Student: The target is a glycoside hydrolase family 95-like protein from an unclassified Paenibacillus.

Target sequence: MLLQSHERDIHLLPALPGEWNEGSVKGLRARGGYTVNVSWANGLLEEATVTADFDGRSSVRYRGQTLDIDFTAGTSVTIGTAEEGLLRIRRGDAGTA

Starting minibinder: GVELPVNAPEIRSAEIRLPGRPKLHLRRVSKYTLLVEADGEEVSPKMLRFVRRLIRRIAGAAQ

Computed backbone of the complex, before any changes:
């Protein structure tokens, strides 16, 4: 996968091997100053939390779906799935630190 | 722990949990190197291959 063709995309779980049908990763950094935590089960996204160091707009992508999100510096956005696997922002965390 | 050469400058630390396997900790120790540690056991070459695949595949942060 070439990040340069999607420089502003945060691509969740782009190629998850079948033997890793559940698990989590915390603390991954993405280009643009983002920290990504992601969990999955049954081969599917459970939840992702993206924390931004800077104000900016980026896309979060999962399985051909894209959410365009305006991030505020120091805040987090939590993303899950709804019915039929549709991506949904669950809650934007407004930087309570 | 075992040093893993990487081309993923954005990664500073990470924690990986897979059911039935030791928790893995990744921590950057130099410009081109992550330290990999496994809870309760030594890191094997098989674990390092898992970590490398995970970095490439899950977040795209390794390029």
């Amino acid at each position: 996968m070439l990040l340069q063709s999607h420089e502003r995309d945060i691509h969740l779980l782009p190629a998850l091997p079948g033997e890793w049908n559940e698990g989590s990763v915390k603390g991954l950094r993405a280009r643009g100053g983002y920290t990504v935590n992601v969990s999955w089960a049954n081969g599917l996204l459970e939840e992702a939390t993206v924390t931004a160091d800077f104000d900016g707009r980026s896309s979060v992508r999962y399985r051909g779906q894209t959410l365009d999100i305006d991030f505020t510096a120091g805040t987090s956005v939590t993303i899950g799935t709804a019915e039929e696997g549709l991506l949904r922002i669950r809650r934007g965390d407004a930087g309570t630190a | 722990g075992v040093e893993l050469p990487v081309n993923a400058p954005e990664i500073r630390s990470a924690e990986i949990r897979l059911p039935g396997r030791p928790k893995l900790h990744l921590r950057r120790v130099s410009k081109y190197t992550l330290l990999v540690e496994a809870d309760g056991e030594e890191v094997s070459p098989k674990m390092l291959r898992f970590v490398r695949r995970l970095i490439r595949r899950i977040a795209g942060a390794a390029q």

Tutor: All structures and binding changes here are computed predictions rather than experimental observations.

Student: What do E15S and L54T do to the binder?

Tutor: Together they are predicted to impair binding. In the parent sequence, strand residue E15 makes a backbone hydrogen bond with target K26, and helix residue L54 rests against target V25. The variant has no reliable pose. Threonine may suit that nonpolar contact less well, but neither mutation is tested alone.

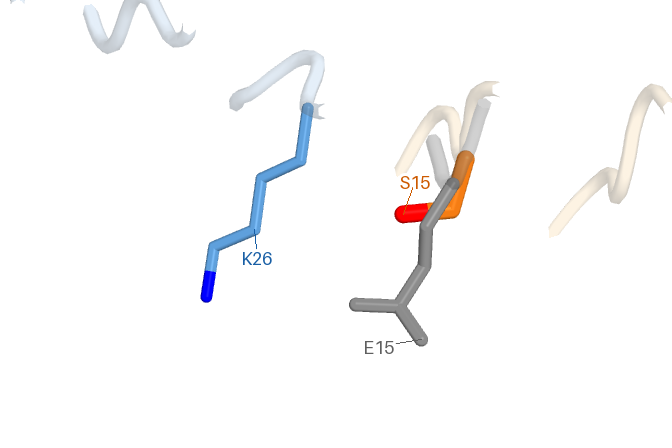
E15S beside target K26, with the old side chain gray, the new one orange and the target blue. These views use one predicted model apiece and draw its polar contacts as dashes; only those that persist from model to model count as bonds in the text.

Student: What about P5E, in the first strand?

Tutor: The calculation favors it, so it enters the parent sequence. Neither proline nor glutamate touches the target consistently, leaving no direct explanation. Elsewhere, binder R53 gains contact with target P14, and binder I58 gains a backbone hydrogen bond with target H11.

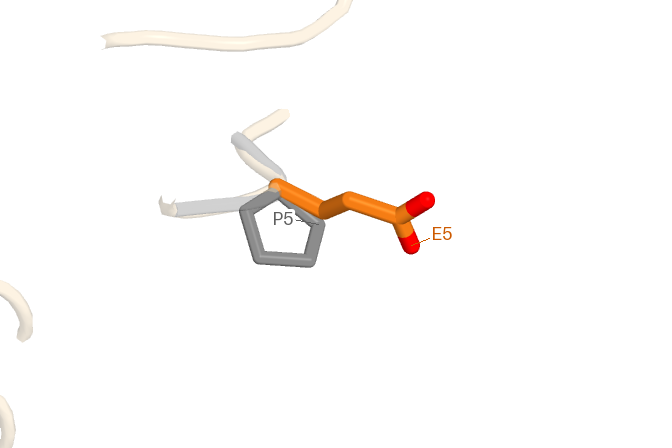
P5E, with the old binder overlaid on the new pose and no target residue near enough to draw.

Student: And R57S, in the helix?

Tutor: It is disfavored. Arginine lies against target H11 and P14 and makes a backbone hydrogen bond with that histidine. Serine bonds to the backbone of target A15 instead. The binder shifts, and its K46 loses a salt bridge with target E19, which may add to the cost.

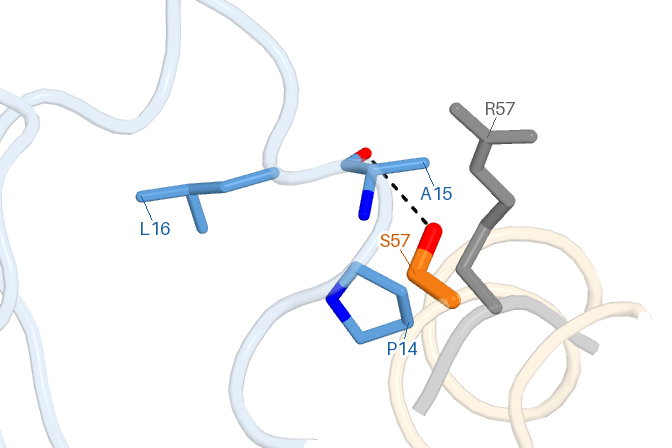
R57S near target P14, A15 and L16, with the old binder overlaid on the new pose.

Student: How does I11N with E15K fare?

Tutor: This pair is predicted to impair binding greatly, and the variant cannot be placed with confidence. Loop residue I11 touches target L28 and R29, while binder E15 pairs with the target's backbone. Polar asparagine may be a poor partner for leucine, though the lysine could also contribute.

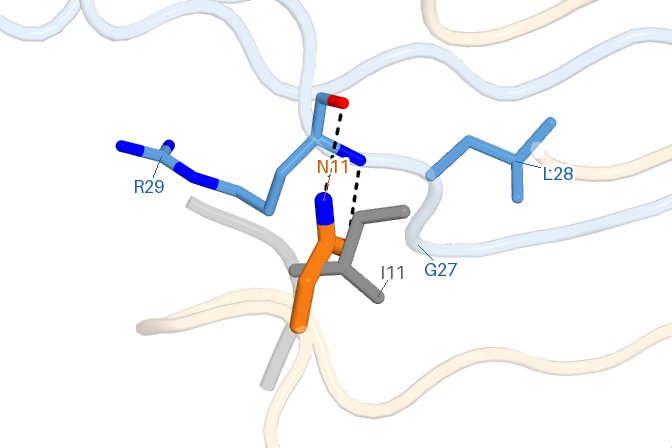
I11N beside target G27, L28 and R29.

Student: What happens next door with E10F?

Tutor: The calculation disfavors it. Glutamate contacts target R31, whereas phenylalanine lies against target R29 and forms a backbone hydrogen bond with it. The pose moves, breaking the salt bridge from binder K46 and bringing binder R12 near target R29, where the positive charges may repel.

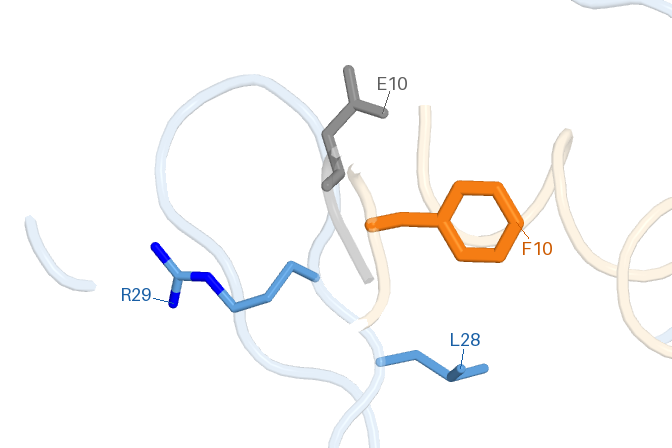
E10F near target L28 and R29, with the old binder overlaid on the new pose.

Student: Back in the helix, what does I58A do?

Tutor: It is strongly disfavored, with no dependable pose. Isoleucine nestles against target L28 and V36, besides its backbone bond to target H11. Alanine is probably too small to fill that hydrophobic space.

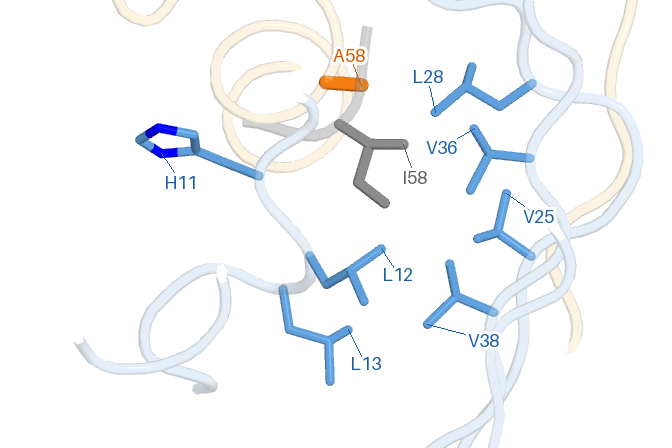
I58A overlaid on the earlier pose, among target H11, L12, L13, V25, L28, V36 and V38.

Student: And R53A?

Tutor: This mutation is predicted to impair binding. Arginine leans on target P14 and hydrogen-bonds to the backbone of target A15, while alanine only grazes target W20. Binder L54 also loses target P14, suggesting that the long side chain helps seat the helix.

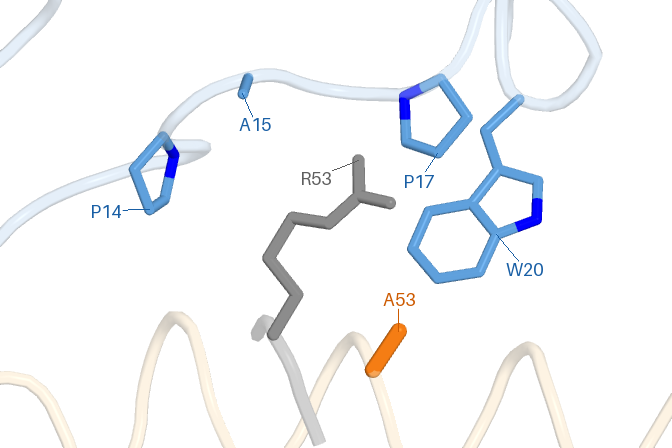
R53A with target P14, A15, P17 and W20.

Student: How does E10Y compare with the parent sequence?

Tutor: It is disfavored by the calculation. Like phenylalanine, tyrosine trades target R31 for contact and a backbone bond with target R29. Binder L18 reaches target W40 in the shifted pose, but this apparently cannot offset losses that include binder A14's contact with target L28 and binder K46's salt bridge.

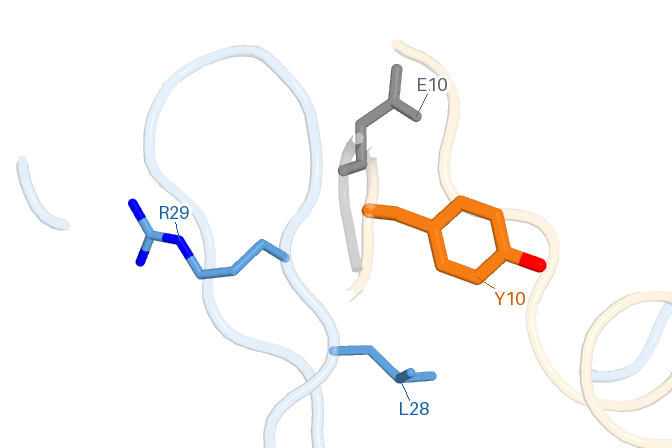
E10Y near target L28 and R29, with the old binder overlaid on the new pose.

Student: What about S13Q together with A59E?

Tutor: They are predicted to impair binding severely, and no trustworthy pose emerges. Strand residue S13 only brushes target G27, while helix residue A59 shares a backbone hydrogen bond with target R31. Either larger side chain might crowd the interface, but their effects cannot be separated.

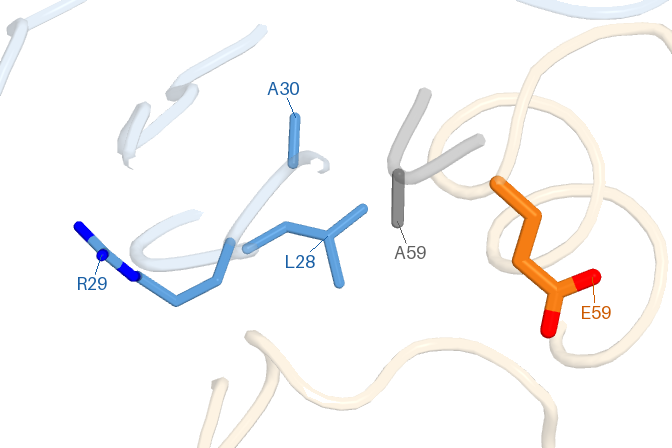
A59E overlaid on the earlier pose, beside target L28, R29 and A30.

Student: And L18M with F50A?

Tutor: The calculation strongly disfavors this variant and leaves its placement uncertain. Strand residue L18 touches target W20, and helix residue F50 covers target L16, P17, W20 and W40. Removing the ring from that hydrophobic cluster is a likely cause, although methionine may share the blame.

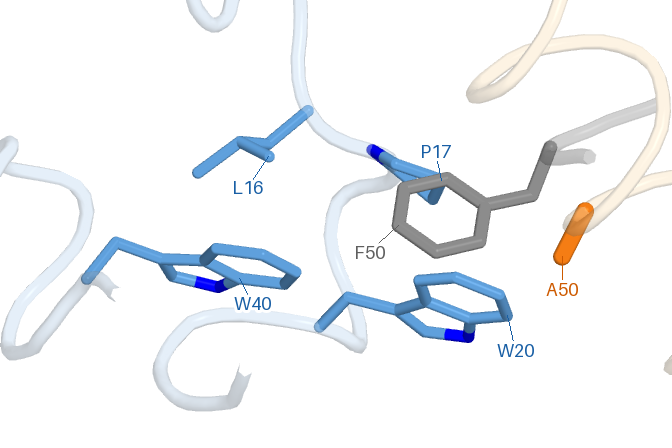
F50A among target L16, P17, W20 and W40.

Student: What does reversing a charge with E10R do?

Tutor: It is predicted to impair binding. A positive side chain replaces a negative one beside target R31, so repulsion is plausible. The binder moves, and its I11 and A14 both lose contact with target L28.

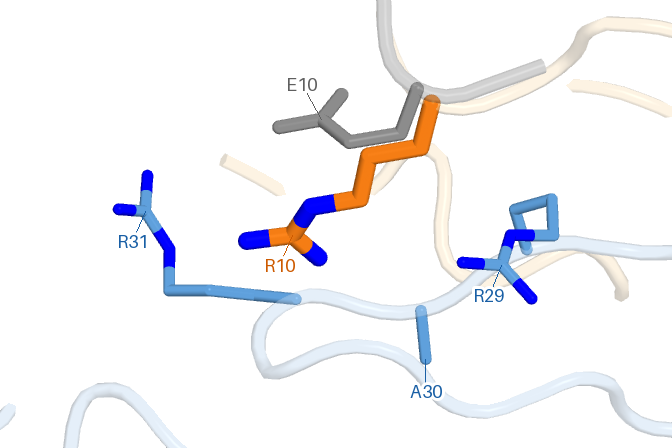
E10R near target R29, A30 and R31, with the old binder overlaid on the new pose.

Student: How about P19N, in the loop after the second strand?

Tutor: It is predicted to improve binding and joins P5E in the parent sequence. Asparagine keeps proline's contact with target E22 and adds a backbone hydrogen bond to it. Unlike proline, it has a backbone NH, which may help extend the strand pairing. Binder L18 also gains contact with target W40.

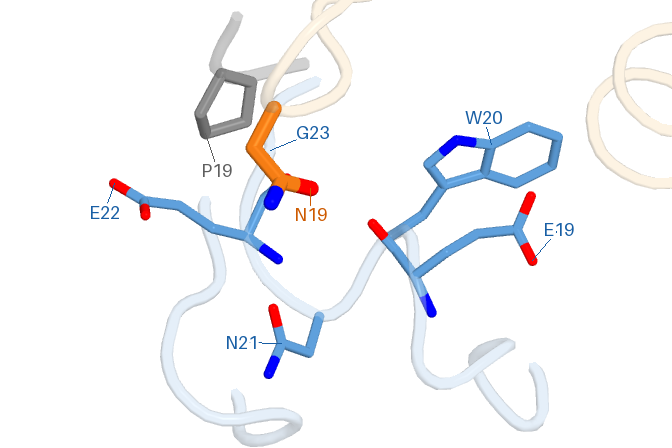
P19N beside target E19, W20, N21, E22 and G23.

Student: What do R53W and A59V do on that background?

Tutor: They are heavily disfavored. Tryptophan exchanges target P14 for target A15, L16 and P17, including a hydrogen bond to the target's backbone. Valine loses alanine's backbone bond to target R31, and binder M47 and F50 lose target W20 and L16, respectively. The added bulk at either position may unsettle the helix's fit.

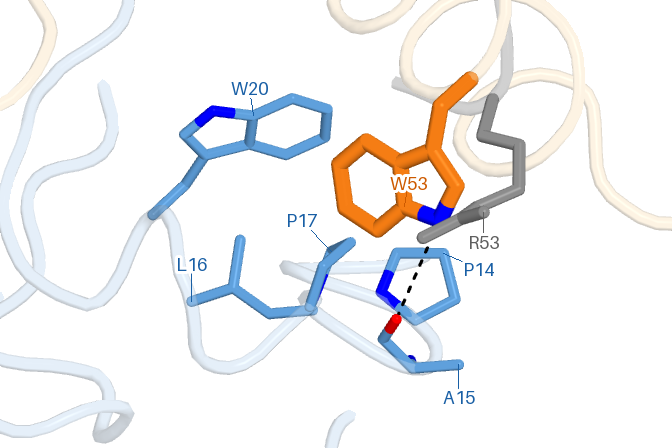
R53W with target P14, A15, L16, P17 and W20.

Student: And R57E?

Tutor: Predicted binding is essentially unchanged, so the parent sequence keeps arginine. Glutamate preserves the backbone bond to target H11 and the contacts with target H11 and P14. Since serine loses these, they seem to matter more than a positive charge.

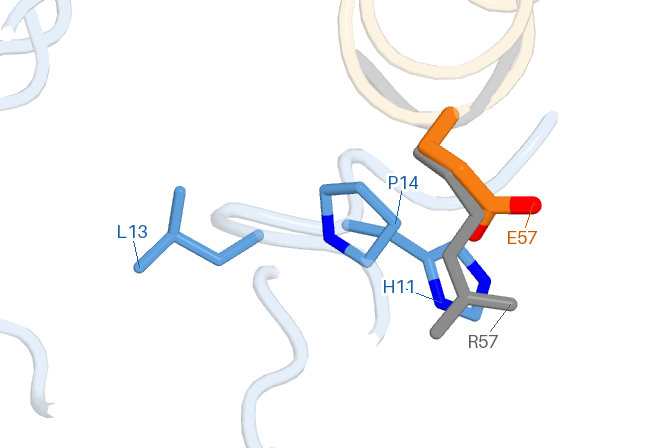
R57E beside target H11, L13 and P14.

Student: What does E10Y do now that the binder carries N19?

Tutor: Here the calculation disfavors it strongly. Glutamate touches target R29, A30 and R31, but tyrosine keeps only the first. As the pose shifts, binder N19 no longer rests against target E22, and binder K46 loses its salt bridge and its contact with target W20. Glutamate may help orient the whole binder.

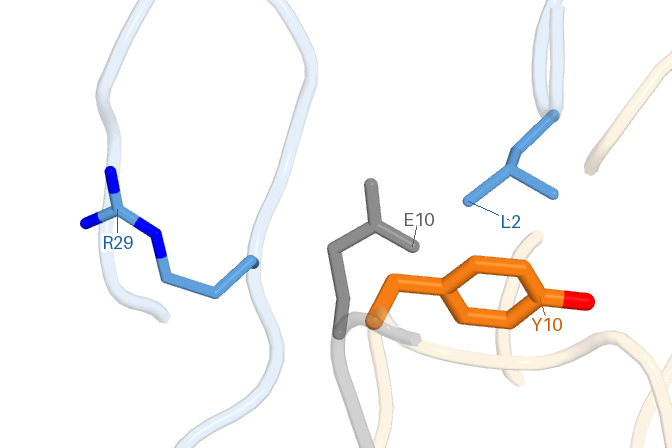
E10Y near target L2 and R29, with the old binder overlaid on the new pose.

Student: How does A59R fare?

Tutor: It is predicted to impair binding. The backbone bond with target R31 survives, but the new arginine puts another positive charge beside that residue, probably at an electrostatic cost.

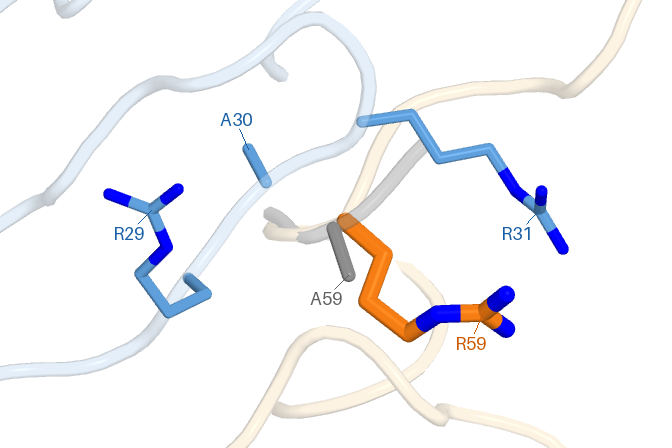
A59R beside target R29, A30 and R31.

Student: What about K46R and R57D, both in the helix?

Tutor: The calculation favors the pair, and both are carried forward. Like lysine, R46 touches target W20 and forms a salt bridge with target E19. D57 retains the contact and backbone bond with target H11 but lets go of target P14. Elsewhere, binder L54 gains target V25, and binder E10 trades contact with target R29 for a hydrogen bond to the backbone of target G33. These adjustments may help, but neither mutation can be credited alone.

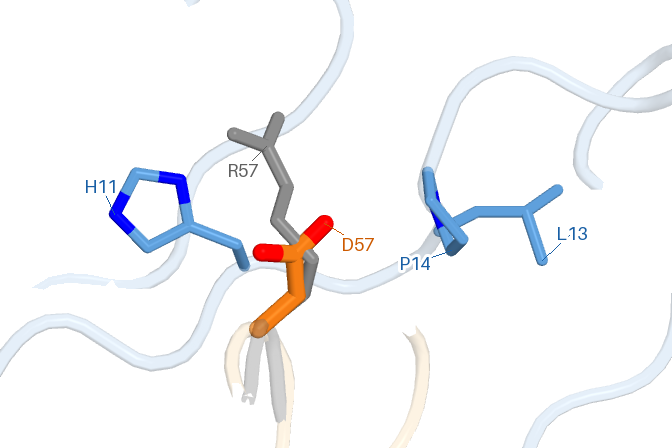
R57D beside target H11, L13 and P14.

Student: And I11T with I55V?

Tutor: This variant is predicted to improve binding and becomes the parent sequence. Threonine keeps isoleucine's contact with target L28 and adds a hydrogen bond to the backbone of target R29, consistent with having both a methyl and a hydroxyl. In the helix, V55 meets target L28, whereas I55 has no lasting target contact. Binder A59 loses its backbone bond, but the combined gains apparently outweigh that.

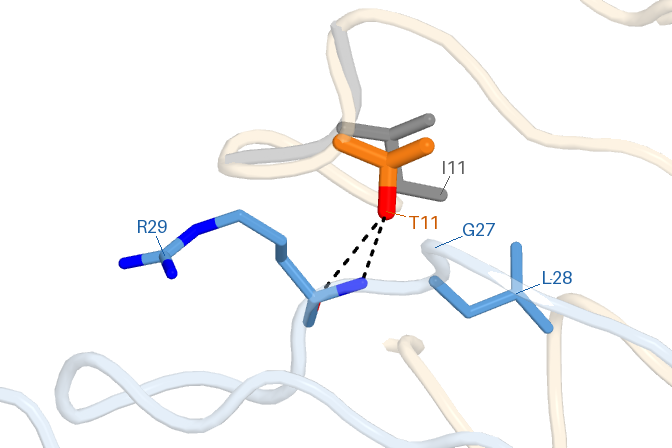
I11T beside target G27, L28 and R29.

Student: Which design is best overall?

Tutor: The one carrying P5E, I11T, P19N, K46R, I55V and R57D. The calculation strongly favors it over the start, and its interface is predicted with confidence.

Final sequence: GVELEVNAPETRSAEIRLNGRPKLHLRRVSKYTLLVEADGEEVSPRMLRFVRRLVRDIAGAAQ

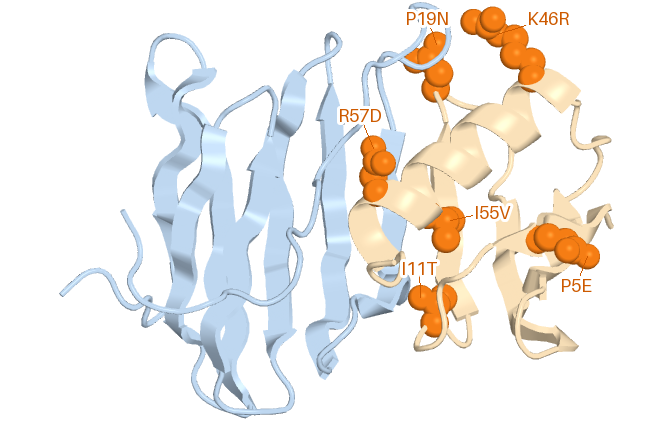
The final complex, with the target pale blue, the binder pale orange and side chains that differ from the start as orange spheres.

Student: So what does this target want from a binder?

Tutor: The predictions favor backbone pairing of binder E15, R17 and N19 with target K26, S24 and E22, beside hydrophobic packing. That means aromatic F50 and aliphatic L18 against target W20 and W40, L54 against target P14 and V25, and a large aliphatic residue at binder position 58 against target L12, L28 and V36. Small branched side chains at binder positions 11 and 55, favored as a pair, meet target L28.

Around this core, they favor glutamate at binder position 10 near target R29 and R31, a positive residue at 46 for target E19, and arginine at 53 against target P14. Binder position 57 tolerates either charge when contact with target H11 is kept. They argue against alanine at 53 or 58, and probably 50, aromatic residues at 10, larger residues at 59, and positive charge beside target R31.